The target is a polyketide cyclase.

Target sequence: MTTNRRTIAATPGEVWDVLADGWLYPLWVVGATRIRDVDDDWPTKGSRIHHSVGAWPVMIDDHTRVLDVVPGRSLTLRARAWPMGEADVVLRLSDVGVETEVTIEEEVVSGPGTLIPSPVTALSLKWRNVETLRRLAFVVEGRRGTPS

Starting nanobody (VHH), numbered sequentially along the chain: EVQLVESGGGLVQPGGSLRLSCAASGFTFGLRYMSWVRQAPGKGLEWIGRIAPFSGADYNPSLKSLVTISRDNSKNTLYLQMNSLRAEDTATYYCARLIYRGLDSSGRVLGEPKYWGQGTTVTVSS

Computed backbone of the complex, before any changes:
Amino acid sequence: MTTNRRTIAATPGEVWDVLADGWLYPLWVVGATRIRDVDDDWPTKGSRIHHSVGAWPVMIDDHTRVLDVVPGRSLTLRARAWPMGEADVVLRLSDVGVETEVTIEEEVVSGPGTLIPSPVTALSLKWRNVETLRRLAFVVEGRRGTPS
Amino acid sequence: EVQLVESGGGLVQPGGSLRLSCAASGFTFGLRYMSWVRQAPGKGLEWIGRIAPFSGADYNPSLKSLVTISRDNSKNTLYLQMNSLRAEDTATYYCARLIYRGLDSSGRVLGEPKYWGQGTTVTVSS
């Protein structure tokens, strides 16, 4: 299991509103190459984002599904972590004053990745999730700075 | 099982104001984006705006000075406040579960929302 944290200059509701728009998923999730569809009830429990994962020329159509949700506070996903299989991802939002601390916890739960030594998968996910949180911060903070 | 019931429509004079409500049931309202759309007689479906779970809203640029979308997650209710109403605002107004605003070049909604209400009619007339 890997844990990453980042403070984002936004309220927990503003961060949540990015998570709740499944069409924004490829903007912040590293490895998501395109969205084919988003279930109308995203992000309720059981709802899915239908996406492609991988790198050219090997692309696989798959899903990310909500396993659990606490509105404005946490989102638990089962995601494709190709080529390693499936992973459980927990996103948590904590109010830390005028900002939000976002925590990602991730663990590979099925597939070939369960055969890889734990420190190797942990390091790989940790590096990937540094970038994921950087992208999430960029999307959230960019939406706050755009007048309409 | 999903239900969206709009109310608050009626006859209003030009320059008047109106607040529409949408009662939602059969799904977890507070988790997701909600939208308002409208359809004038003989016209396509026009997107008004959407509101995020925690009260951020995006509006059709041509309407954003005239409308305000709000929500009360404790009451599972979506609201549309309309001000300075004009004859061209005469339409049937719908609340919808619509995250993505697929619009053509004229601002019309591409396709039909999967879940939307029966609508409430607003008539702006002297």

All structures and binding effects described here are computed, and however plausible, none has been measured.

## Design 1: P53V+S55Y

In the binder's CDR2, P53 rests against target W16 and A20, while S55 only grazes target D17. The calculation strongly disfavors P53V+S55Y and gives no reliable pose. Losing proline's rigidity or adding a bulky ring may spoil the loop's fit against the target helix.

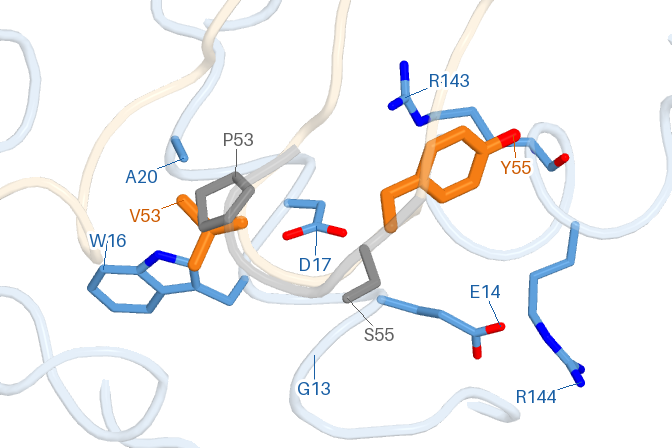
P53V+S55Y overlaid on the baseline pose, with old side chains gray, new ones orange and target residues, including W16, D17 and A20, blue. Throughout, dashed lines are the polar contacts of just the one model drawn; the text counts only contacts that most of the models share.

## Design 2: Y33A+F54Q+R97N

Binder Y33 lies against target A20 and D21 and hydrogen-bonds to R143 and the D17 backbone. Binder F54 contacts target G13, W16 and G72, and binder R97 forms a salt bridge with target D40. The predicted effect is strongly negative. No convincing pose emerges, plausibly because aromatic packing and a charge pair disappear together.

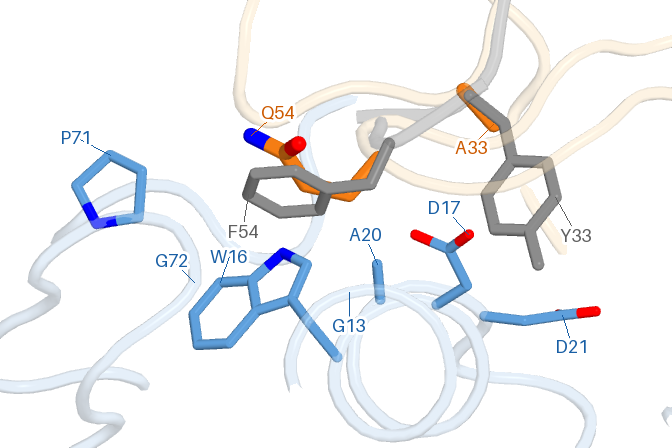
Y33A+F54Q overlaid on the baseline pose, near target W16, D17, A20 and D21.

## Design 3: F54Y

This mutation adds a hydroxyl to the binder ring that sits among target G13, W16 and G72. It underperforms in silico, and its placement is uncertain. The site may have trouble accommodating a polar group at the ring's tip.

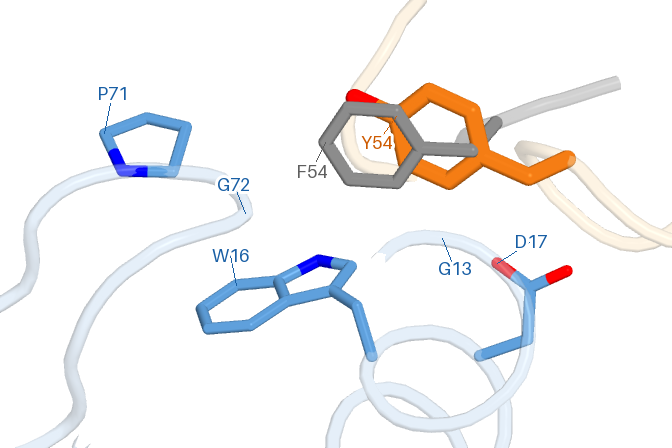
F54Y beside target G13, W16, P71 and G72.

## Design 4: I99R

Binder I99, in CDR3, leans on target W23. Arginine here is computed to be unfavorable. A positive charge might seem suited to the nearby target aspartates, but without a dependable pose, the contacts cannot explain the result.

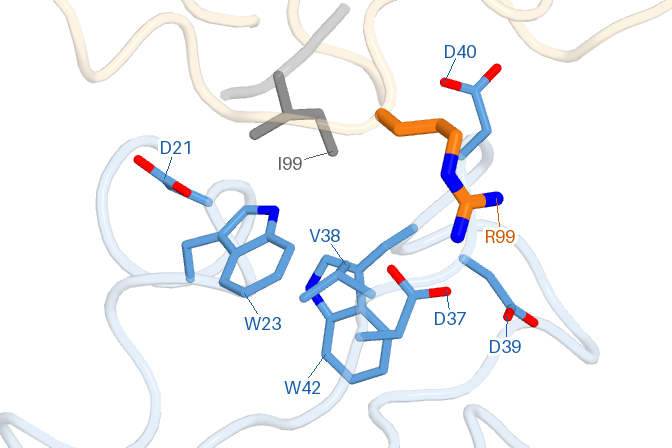
I99R overlaid on the baseline pose, near target W23, D37 and D40.

## Design 5: R32Y+Y33K+F54Y

Binder R32, in CDR1, holds target D40 through a salt bridge and a hydrogen bond to its backbone. It changes along with the binder rings that cover target A20 and W16. The combination is heavily disfavored by the calculation and has no clear pose. It fares worse than F54Y alone, suggesting an added cost from the CDR1 pair.

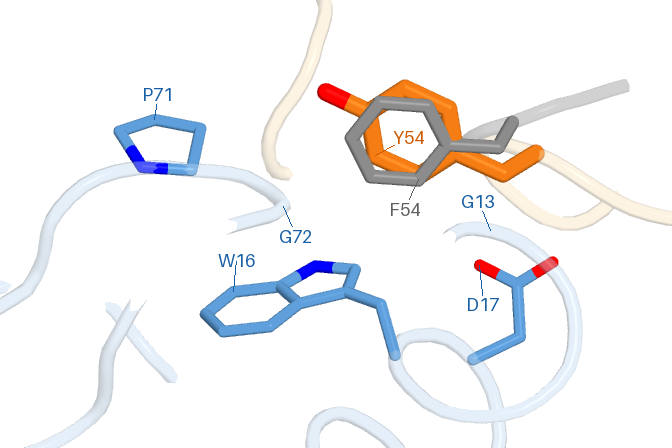
The F54Y mutation of this design, with target G13, W16 and G72.

## Design 6: R32Q+F54D

These mutations remove the binder charge paired with target D40 and the ring beside target W16. The design underperforms by a wide margin in silico. With no trustworthy pose, one inference is that aspartate both sacrifices packing and repels target D17, though R32Q may contribute.

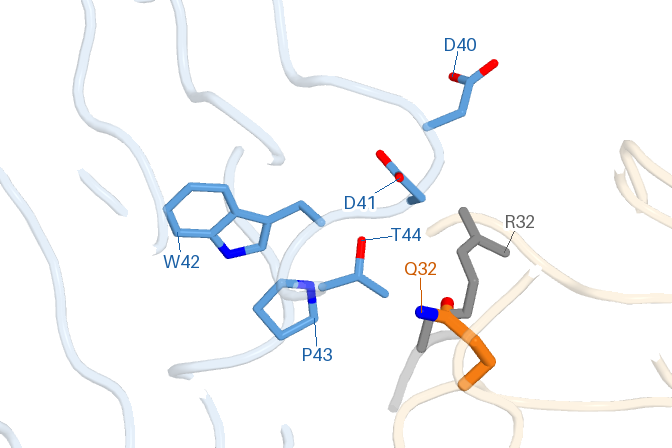
R32Q beside the target loop from D40 to T44.

## Design 7: R32F

Binder R32, the salt-bridge partner of target D40, becomes an uncharged aromatic residue. The predicted effect is positive, and this design becomes the baseline.

F32 settles against target D41 and T44. Binder L31 gains contact with target P43, and binder K114 now pairs with target D40. Meanwhile, binder R50 loses its salt bridge to target D21, and binder I99 and Y115 leave target W23 and D40, respectively. This target loop seems to reward a nonpolar ring, perhaps because other binder residues can balance its charge.

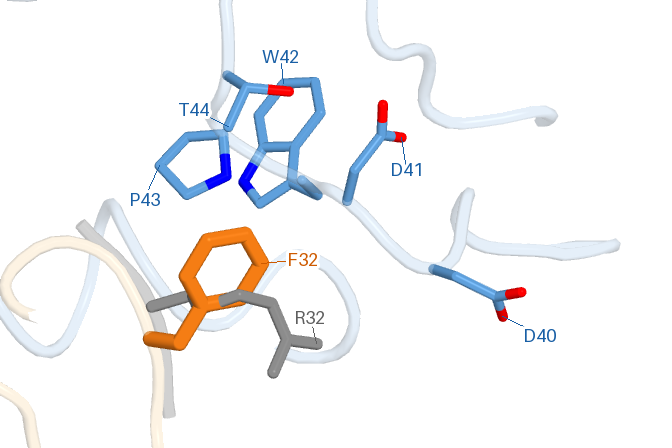
R32F with target D40, D41, P43 and T44.

## Design 8: Y33N

Binder Y33 spans target D17, A20, D21 and R143. Shortening it to asparagine is disfavored by the calculation. N33 makes no lasting target contact, and the pose shifts. Asparagine can form hydrogen bonds, but probably lacks the reach and flat surface that tyrosine uses here.

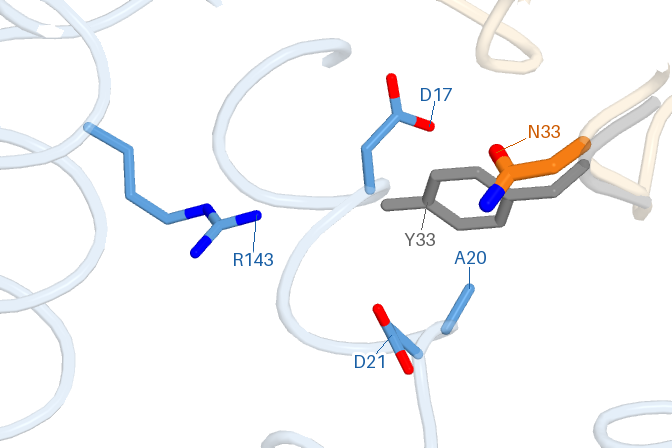
Y33N with target D17, A20, D21 and R143.

## Design 9: A52L

The small binder residue A52 sits against target D17. Leucine is computed to be highly unfavorable, leaving no credible pose. The likeliest reason is crowding, since CDR2 approaches the helix closely here.

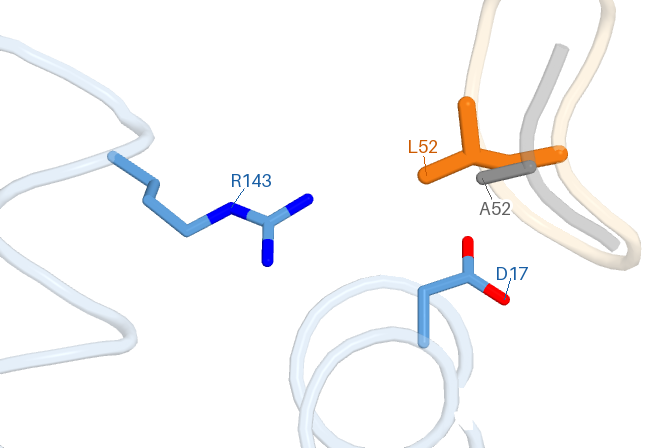
A52L near target D17 and R143.

## Design 10: F54W+S55T+A57K

In the baseline, binder F54 touches target G13, W16, D17, P71 and G72. Binder S55 meets target E14 and hydrogen-bonds to D17, while binder A57 has no stable partner. Together the mutations outperform the baseline in silico, and all are carried forward.

The pose shifts, and W54 hydrogen-bonds to target D17 and the G13 backbone. Neither T55 nor K57 keeps a steady target contact. Binder R97 gains a hydrogen bond to the backbone of target D40, which binder I99 now touches too. Tryptophan's ring NH offers a donor that phenylalanine lacks, but the gain cannot be assigned to any one mutation.

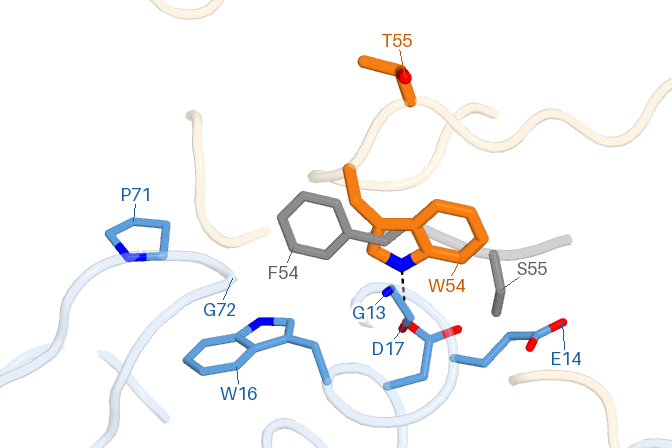
F54W+S55T with target G13, E14, W16 and D17.

## Design 11: L31Q+F32R

Binder L31 nestles among target P43, T44, V69 and P71, and binder F32 touches target D41. The predicted effect is sharply negative, with no well-defined pose. Polar glutamine probably suits that largely nonpolar patch poorly, and restoring arginine undoes a previously favored mutation.

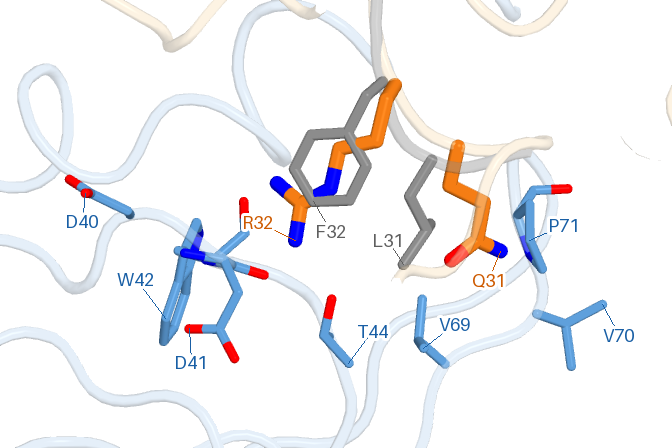
L31Q+F32R overlaid on the baseline pose, near target D41, T44, V69 and P71.

## Design 12: W54F+Y100P

Binder W54 hydrogen-bonds to target G13 and D17, while binder Y100, in CDR3, covers target A20 and D21. This pair of mutations is favored by the calculation and sets a new baseline.

F54 regains target W16, P71 and G72, and P100 touches target D21. Binder Y33 returns to target A20 and the D17 backbone, and binder F32 recovers target T44. Proline may stiffen CDR3 or leave more room for Y33, though its effect is not separated from that of W54F.

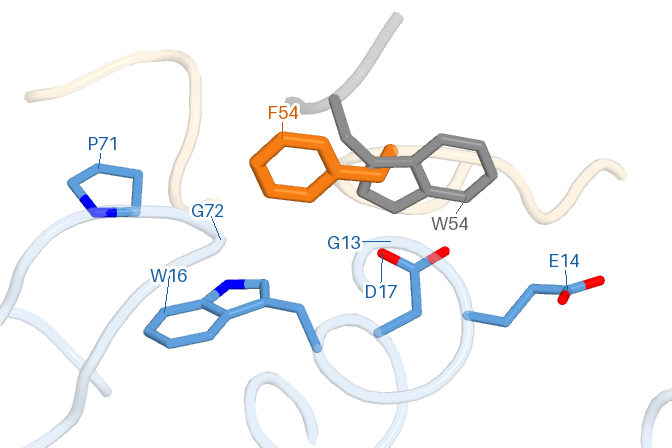
W54F with target G13, W16, D17, P71 and G72.

## Design 13: T55S+I99R+R108N

Binder T55 now rests on target G13 and E14 and hydrogen-bonds to D17. Binder I99 touches target D40, whereas binder R108 has no persistent contact. The design is computed to be unfavorable.

S55 keeps only a backbone hydrogen bond to target D17, and binder F32 loses target T44. R99 forms salt bridges with target D37 and D40, but these may not repay the lost contacts and the cost of stripping water from charged groups.

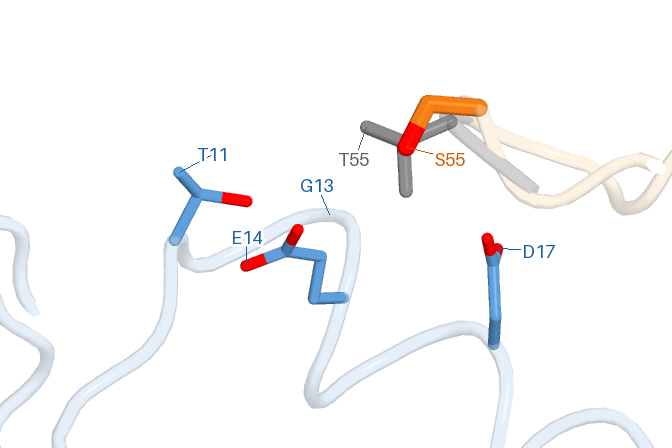
T55S near target G13, E14 and D17.

## Design 14: F54S+G102Y

Binder F54 fills the site beside target W16, and the backbone of binder G102 hydrogen-bonds to target D21. In silico, replacing both greatly underperforms the baseline.

S54 retains target G13 and D17 but loses W16, P71 and G72, and Y102 finds no steady partner. Binder L31 also slips from target P43 and T44. Serine is probably too small for its site, and tyrosine may disturb a backbone shape that glycine permits.

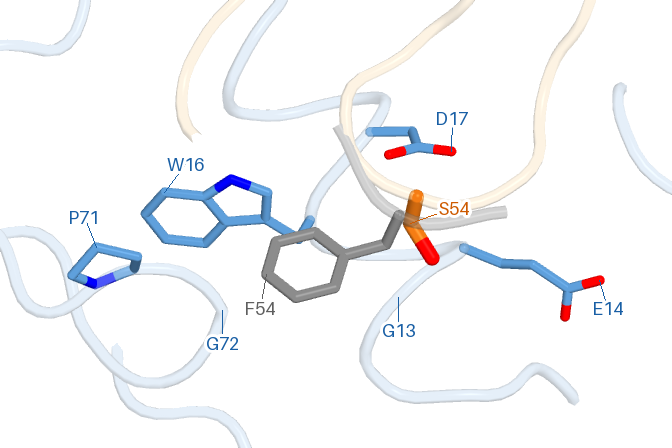
F54S with target G13, W16, P71 and G72.

## Design 15: T55A+P100L

Binder T55 engages target G13, E14 and D17, and binder P100 lies against target D21. The predicted effect is negative, so the baseline stands.

A55 loses the side-chain hydrogen bond to target D17 and the contact with G13. L100 keeps target D21 and adds a backbone hydrogen bond to W23, but binder Y33 loses its packing on target A20 and D21 and its bond to the D17 backbone. Either the missing hydroxyl or the disturbance of Y33 could be responsible.

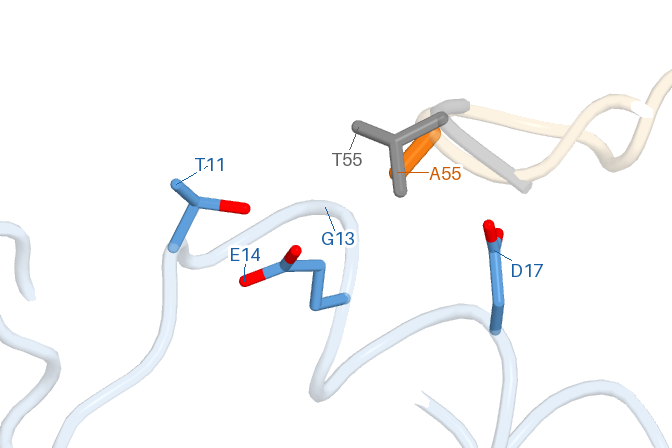
T55A near target G13, E14 and D17.

## What the predictions favor

The best design overall is design 12, which carries R32F+S55T+A57K+Y100P. It far outperforms the starting nanobody in silico, with moderate confidence in its modelled interface.

Final sequence: EVQLVESGGGLVQPGGSLRLSCAASGFTFGLFYMSWVRQAPGKGLEWIGRIAPFTGKDYNPSLKSLVTISRDNSKNTLYLQMNSLRAEDTATYYCARLIPRGLDSSGRVLGEPKYWGQGTTVTVSS

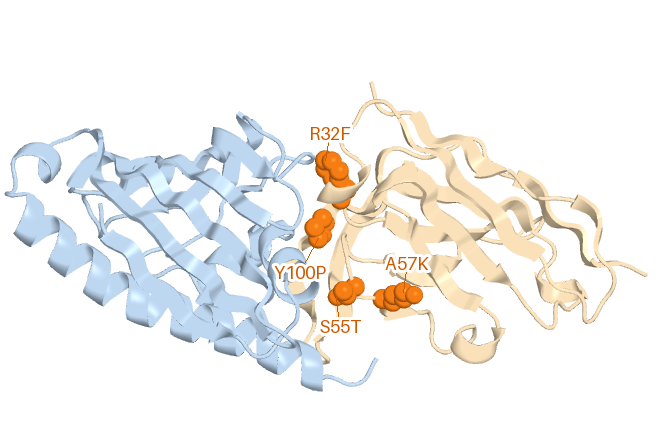
The final complex, with the target pale blue, the binder pale orange and side chains that differ from the start as orange spheres.

In CDR1, the predictions favor nonpolar packing on the target loop around T44, with leucine at binder position 31 and phenylalanine at 32. Tyrosine at 33 supplies the reach to target D17, A20 and D21. Single mutations support the choices at 32 and 33.

In CDR2, they favor a close fit around target D17: a small residue at binder position 52, phenylalanine at 54 against target W16, and probably proline at 53 and threonine at 55. Tryptophan at 54 is tolerated in one combination. In CDR3, the favored binder has P100 and G102 at target D21, and I99 and K114 at target D40, though the first pair changes only alongside other mutations and K114 is never varied.

The calculations argue against bulk at binder position 52, a short side chain at 33, tyrosine at 54 and arginine at 99. Combined mutations also caution against polar replacements at 31 and small or acidic ones at 54. Although this target surface is acidic, close packing and well-placed hydrogen bonds appear to serve predicted binding better than extra salt bridges.